Mutating a nanobody against a MerR family regulator

The target was a MerR family transcriptional regulator from Gammaproteobacteria, possibly a single domain of it.

Target sequence: MSEQRPPIEAIDVEEPEALTLYQVCSILELRTEVVCEWVAEGVVQPSGKRLGEWRFAPGQIVRARRARRLQRDLELNTESLPLVLDLLGELEQLRARLRLFEKRFLE

Starting nanobody, numbered sequentially along the chain: QVQLQESGGGLVQAGGSLRLSCAASGSVTDLDVMTWYRQAPGKQREWVATMLDADYIQYASSVEGRFTLSRDNAKNTVYLQMNSLKPEDTAVYYCNLLEDIKAYWGQGTQVTVSS

Here is the predicted structure of the unmutated complex.
């Protein structure tokens, strides 16, 4: 007998709506070709197979905002963005781990 | 790292209003993608509202028209104005900030709506 998960009442479960390409471009004030290039290079990763079907979850909006700041501030080319974003994420994770150790020693 | 502190909860009669606050401190870069959730006893956590941008806010159908999400960037604070409160709104309300690969949660604030 497999483990039974609690029933999910689909009609009662509500989540924020993922954004279309147009909405992302409007919110971030970016041209469509920039976001399309970012998808092609793996800077952001929407669901959906076709451009008109792309849907961007909130986490991808956060990542896109960060990419925009990095590209503007550091003038990075698009193929460098995934590496820089990943490195910054690792740095943040390491800093968070360090703070947890410091809290343990301080009580 | 970011710390979130909710406040503004309490006991209110049905039809009343409360304003919840979620103050962010630490290395906060912006308040976009701030989300409120709520959890009533014995129920699953329920999405309430998300700010994807200062001018782009989504609400759950159960609260739309009654709740308003806003922010004050100078104070690094997001507000949830709750009007026309119903007993069904009774829950612990949590704020959440999604920043890159990490989500930050507050401790929650209790809202109790008496009939």
């Amino acid at each position: 007998m497999s483990e039974q998960r609690p029933p999910i009442e689909a009609i009662d479960v509500e989540e924020p709506e993922a954004l279309t390409l147009y909405q992302v471009c409007s919110i971030l004030e970016l041209r469509t070709e920039v976001v399309c290039e970012w998808v092609a290079e793996g800077v952001v990763q929407p669901s959906g197979k076709r451009l008109g079907e792309w849907r961007f979850a909130p986490g991808q909006i956060v990542r896109a905002r960060r990419a925009r700041r990095l590209q503007r501030d550091l003038e990075l080319n698009t193929e460098s963005l995934p590496l820089v974003l990943d490195l910054l994420g690792e740095l943040e994770q390491l800093r968070a781990r360090l703070r947890l150790f410091e809290k343990r020693f301080l009580e | 790292q970011v710390q979130l502190q909710e406040s503004g909860g309490g006991l209110v009669q049905a039809g009343g209003s409360l304003r919840l606050s979620c103050a962010a401190s630490g290395s906060v870069t912006d308040l976009d993608v701030m989300t409120w959730y709520r959890q009533a006893p014995g129920k699953q956590r329920e999405w309430v509202a998300t700010m994807l941008d200062a001018d782009y806010i989504q609400y759950a159908s159960s609260v739309e028209g009654r709740f308003t999400l806003s922010r004050d960037n100078a104070k690094n604070t997001v507000y949830l104005q709750m009007n026309s409160l119903k007993p069904e709104d009774t829950a612990v309300y949590y704020c959440n900030l999604l920043e890159d690969i990490k989500a930050y949660w507050g401790q929650g604030t209790q809202v109790t709506v008496s009939s």

All structures and binding outcomes here were computed, not measured.

Engineered into the starting nanobody, V33I and D100Y loosened predicted binding. In CDR3, D100 had formed a salt bridge with target R66. Tyrosine traded that for wider packing and hydrogen bonds to target R63 and the L85 backbone, while I33 in CDR1 added contact with target P58. However, binder D32 lost its salt bridge to target R65, and the lost charge pairs may have outweighed the gains. The starting design remained the incumbent.

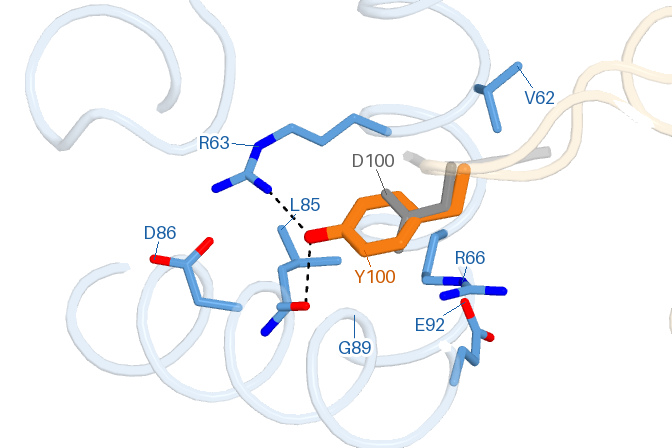
D100Y, with the old side chain in gray, the new in orange, and target residues including R63, R66 and L85 in blue. Each close-up shows one of several predicted models, with close polar atoms joined by dashes; only those that persist from model to model count as bonds in the text.

D30N, V33P and L52Y in the binder were expected to lower affinity. Y52 in CDR2 kept leucine's contacts and added target I61, and P33 still touched target V62. Neutral N30, though, gave up the salt bridge from CDR1 to target R69, a plausible cost.

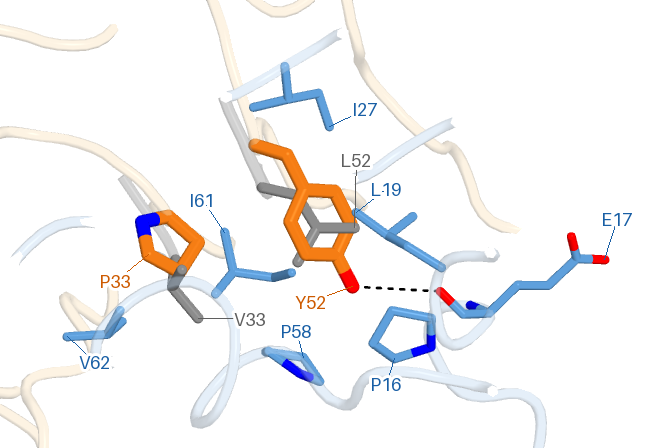
L52Y and V33P near target L19, P58, I61 and V62.

For this binder, D53Y with Y56V hindered modelled binding. In CDR2, Y53 lay against target I27, L28 and R65 but could not replace aspartate's salt bridge to R65, although binder D30 picked one up. The short V56 kept target I27 while losing L19 and a hydrogen bond to Q23, suggesting that this position needed reach.

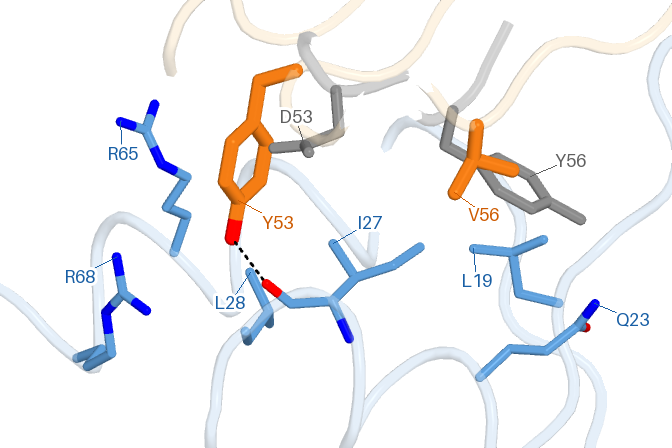
D53Y and Y56V near target L19, Q23, I27 and R65.

Y56T and I101H seemed to leave predicted affinity much lower. No reliable pose emerged, so the new contacts were unknown. The mutations shortened the side chain covering target L19 and I27, and put a polar ring where CDR3 had rested on target G89 and Q93.

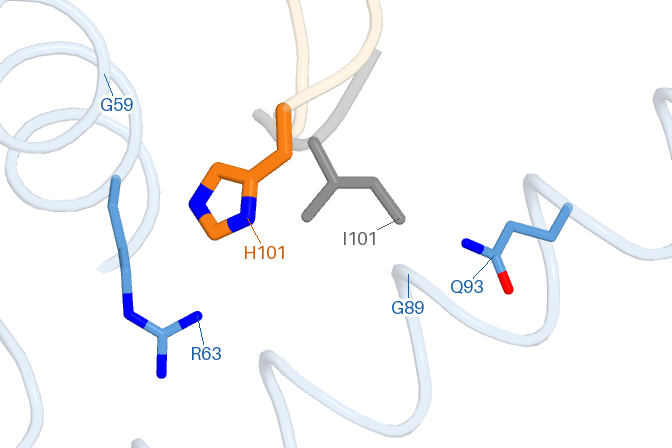
I101H laid onto the earlier pose, near target G89 and Q93.

Introduced into the incumbent, V33I, Y56F and I101L weakened computed binding. All were conservative, yet the mutant could not be placed with confidence. Phenylalanine lacks the hydroxyl that could bond to target Q23, but there were no trustworthy contacts to explain the result.

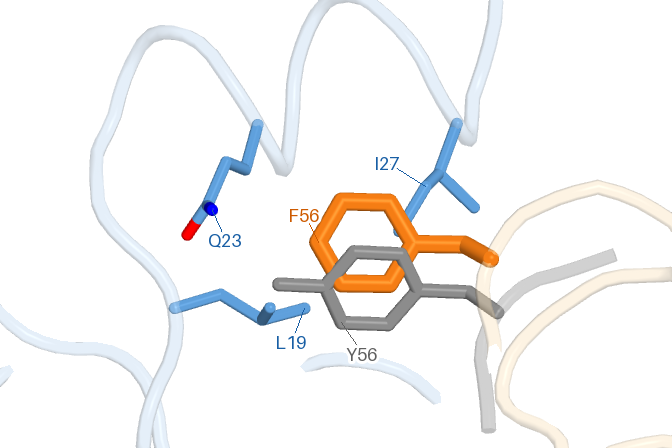
Y56F near target L19, Q23 and I27.

D53E, Y56S and E99V were expected to cut affinity sharply, and the pose was again uncertain. Binder E99 had only grazed target V62, so the likelier costs were shrinking Y56 and lengthening the acid that paired with target R65.

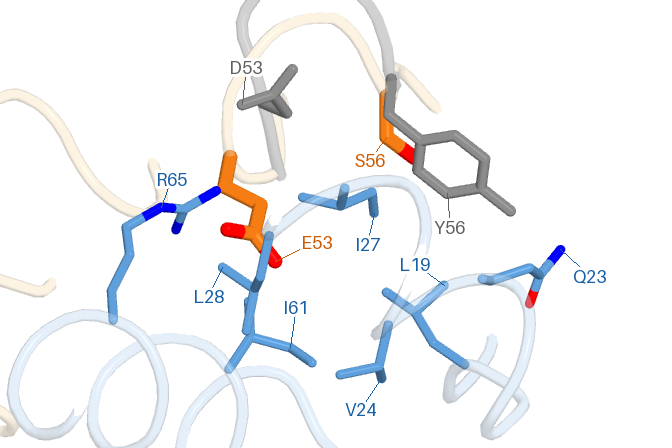
D53E and Y56S laid onto the earlier pose, near target Q23, I27 and R65.

D30Y, Q58H and D100S badly hindered predicted binding, leaving no dependable model of the complex. Together they removed the acids facing target R69 and R66 and replaced the CDR2 glutamine that bonded to the backbone of target E17. Any of these could have mattered.

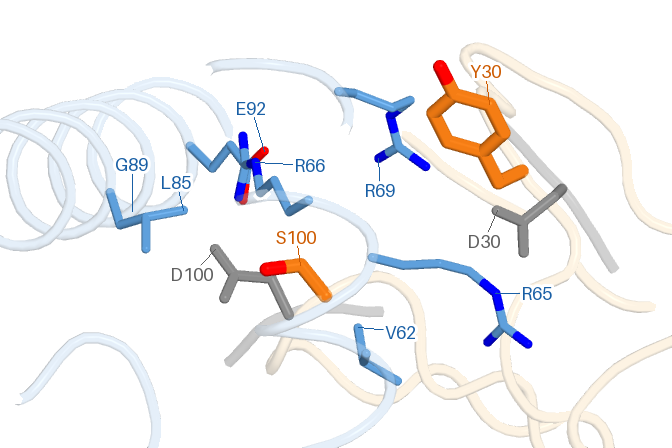
D100S and D30Y laid onto the earlier pose, near target R66 and R69.

It appeared that D32Q, T50F and D53F left computed affinity far lower. The mutant had no convincing pose. It lacked both aspartates that had paired with target R65, and carried a bulky ring where threonine had just brushed target P16.

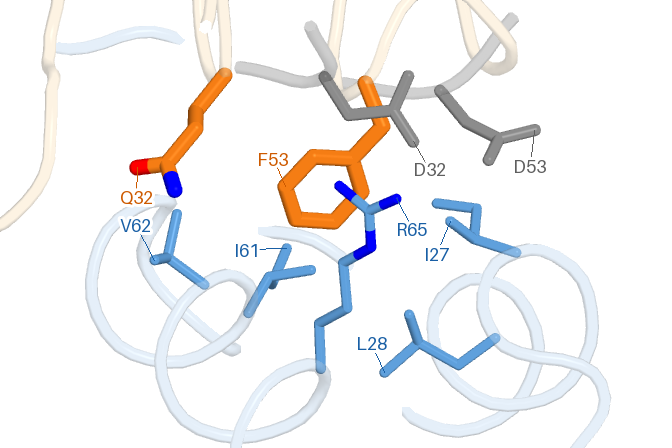
D53F and D32Q near target I27 and R65.

Engineered into the incumbent, Y56M, I101T and K102F tightened predicted binding. M56 lost the hydrogen bond but packed against target L19, Q23 and I27, suggesting that a long, flexible, nonpolar chain suited this patch. In CDR3, F102 settled on target A96, which lysine had hardly reached, while T101 made only faint contact. Binder T50 also closed onto target P16, and binder E99 gained a salt bridge to target R66. All three mutations were carried forward.

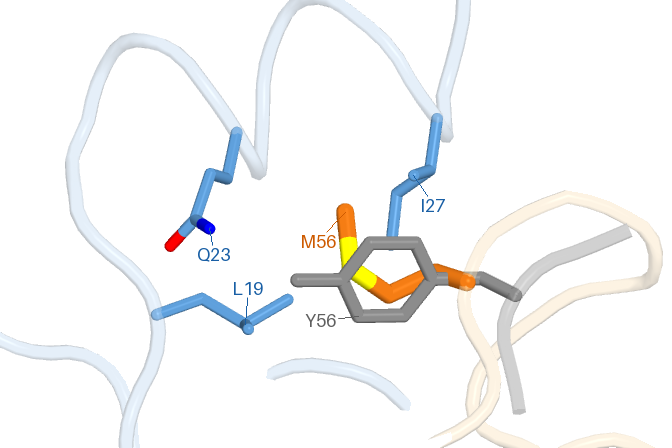
Y56M near target L19, Q23 and I27.

L98F, F102N and Y104H, all in CDR3, were expected to reduce affinity. L98 had sat on target P58 and V62, whereas phenylalanine touched P58 and G59. N102 left target A96, H104 made no lasting contact, and the salt bridge from binder E99 disappeared. Lost nonpolar packing was a likely cause, and the incumbent stayed.

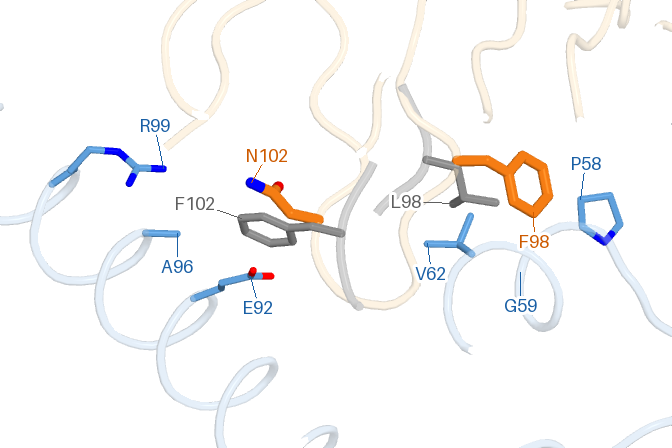
L98F and F102N near target P58, V62 and A96.

For this binder, L52Y with T101P helped modelled binding, and the mutant became the incumbent. Y52 kept target L19 and P58 and its backbone bond to R65, while adding packing on I61 and a hydrogen bond to the E17 backbone. P101 nestled against target G89 and E92, and binder D100 gained contacts, though E99 lost its salt bridge. L52Y had appeared in an unsuccessful mutant earlier, so its partners or the background evidently mattered.

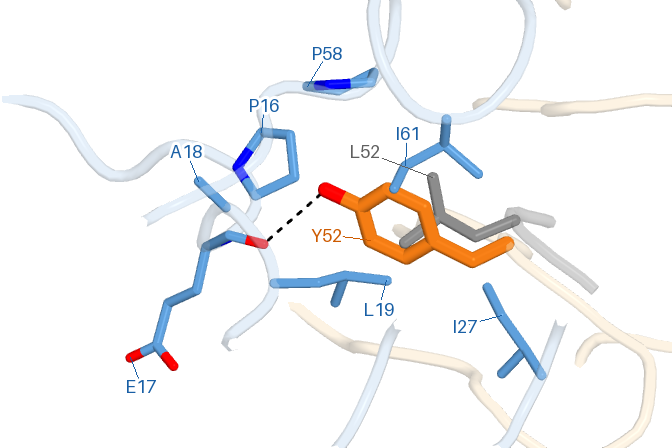
L52Y near target E17, L19, P58 and I61.

T29P, D32Q and D53N seemed to leave predicted affinity lower. T29 had contributed little contact, but swapping the acids for amides removed their salt bridges to target R65, with Q32 managing a backbone hydrogen bond instead. Binder D30 also let go of target R69, and binder Y52 of the E17 backbone. Similar shape was apparently no substitute for charge.

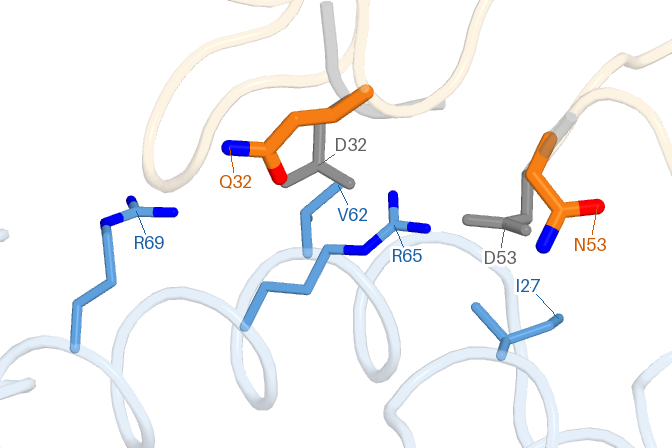
D32Q and D53N near target I27, V62 and R65.

Built into the incumbent, D32G, V33Y and Q58N greatly loosened computed binding, and no credible pose was found. Glycine removed an acid from beside target R65, tyrosine may have crowded target I61 and V62, and asparagine may have fallen short of target E17.

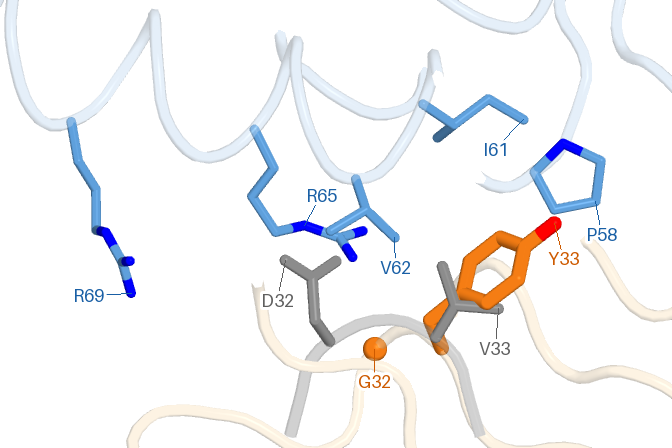
V33Y and D32G near target I61, V62 and R65.

Q58E and D100Q were expected to lower affinity substantially. E58 kept the bond to the target E17 backbone but brought a negative charge next to that glutamate. Q100 bonded to the backbone of target G59 and abandoned R63 and R66, salt bridge included. Repulsion at one site and lost attraction at the other could both have contributed.

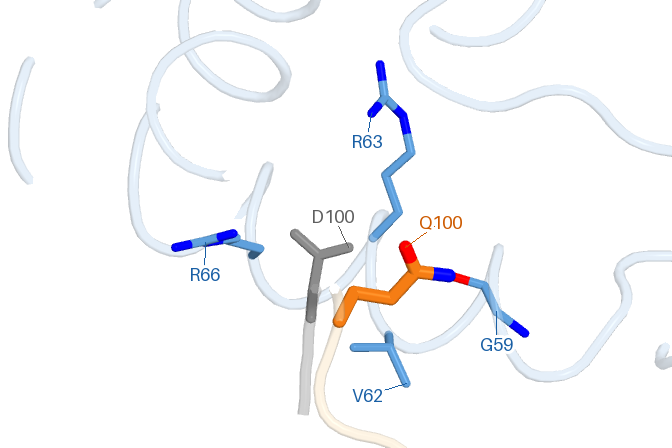
D100Q near target G59, V62, R63 and R66.

D100F, P101T and A103S helped predicted binding. F100 also gave up the salt bridge, but spread across target R63, R66, L85, L88 and G89. Arginines have long carbon stems, and with the leucines these probably made a good seat for a nonpolar ring. The restored T101 now hydrogen-bonded to target E92 and packed on E92 and Q93, while S103 made no steady contact. This mutant took over as the incumbent.

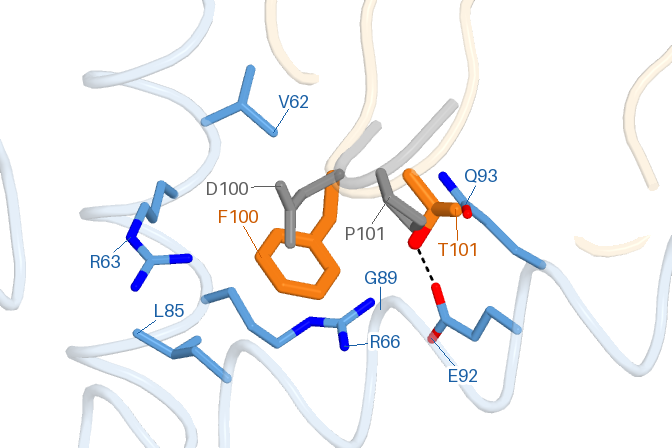
D100F and P101T near target R63, R66, L85 and E92.

Y52R and L98F appeared to leave modelled affinity much lower, with no reliable pose to inspect. Arginine put a charge where tyrosine had covered the nonpolar target residues L19, P58 and I61, and L98F again enlarged the side chain beside target V62. Both were plausible misfits.

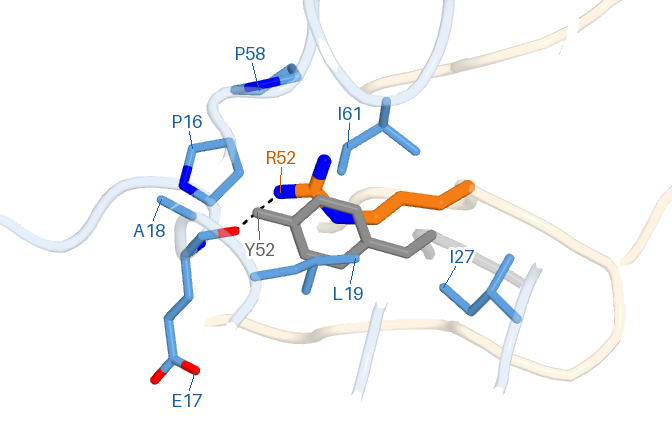
Y52R near target E17, L19, P58 and I61.

Added to the incumbent, D30T, T50K and L98V severely weakened predicted binding. T30 lost target R69, and the smaller V98 left target P58 and scarcely reached V62. K50 still touched target P16, but binder D32 lost its salt bridge to target R65. Both charge pairing and packing seemed to have suffered.

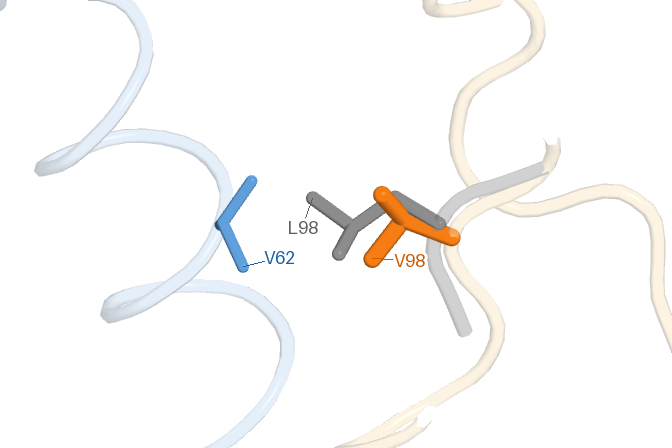
L98V near target V62, with the old binder laid onto the new pose.

D53G, Q58A and E99Q were expected to lower affinity steeply. Q99 remained as marginal as glutamate had been, but G53 lost target I27 and the R65 salt bridge, and A58 lost the bond to target E17. The pose shifted, perhaps because CDR2 had been stripped of these anchors.

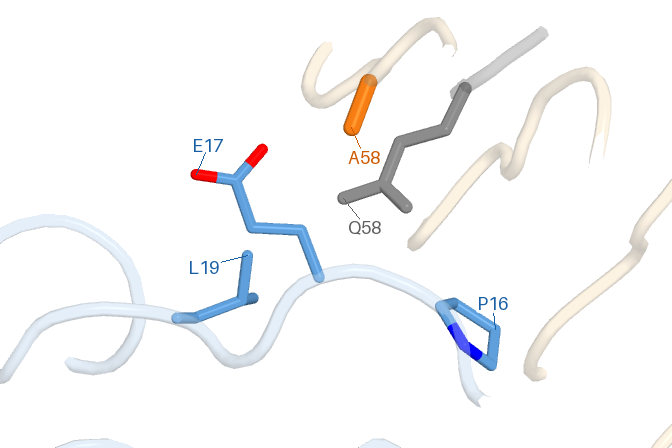
Q58A near target P16, E17 and L19.

For this binder, L98H with F100Y hindered computed binding. H98 kept target P58 but lost V62. Y100 bonded to the backbone of target L85 yet no longer packed on R63 or L88, and binder T101 lost its packing on target E92. The added polarity apparently did not repay the lost contact, so the incumbent held.

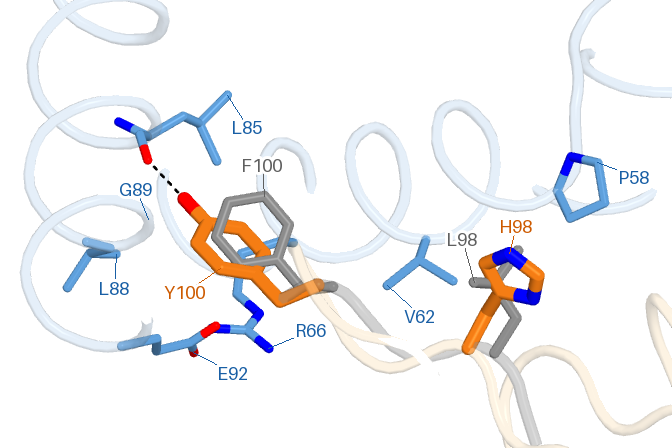
F100Y and L98H near target P58, V62, R66, L85 and L88.

The best design overall carried L52Y, Y56M, D100F, I101T, K102F and A103S. It had a confidently modelled interface and was predicted to bind far better than the starting nanobody.

Final sequence: QVQLQESGGGLVQAGGSLRLSCAASGSVTDLDVMTWYRQAPGKQREWVATMYDADMIQYASSVEGRFTLSRDNAKNTVYLQMNSLKPEDTAVYYCNLLEFTFSYWGQGTQVTVSS

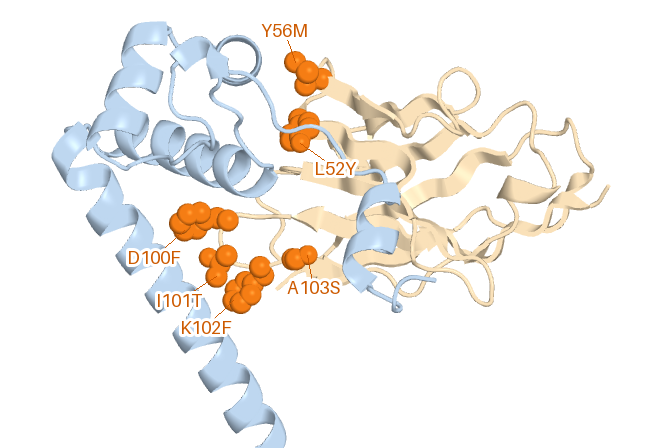
The final complex, with the target in pale blue, the binder in pale orange and side chains that differ from the start as orange spheres.

Every mutant combined mutations, so the preferences of individual positions remained inferences. The predictions favored keeping binder D30, D32 and D53 as acids facing target R69 and R65. They also favored the original V33 and L98 on target V62, and neutral Q58 against target E17. Framework residues W47 and S61, never mutated, held the target's E14 to P16 loop.

Around those anchors, the predictions favored well-fitted packing: binder Y52 across target L19, P58 and I61, flexible M56 over L19, Q23 and I27, F100 between the target's R63, R66, L85 and L88, and F102 on E92, Q93 and A96. A small polar T101 could bond to target E92. They disfavored mutants that removed the acids facing R65 and R69, shortened binder position 56, changed the leucine at 98, put a charge at 52 or 58, or replaced the side chain at 100 with a neutral polar one.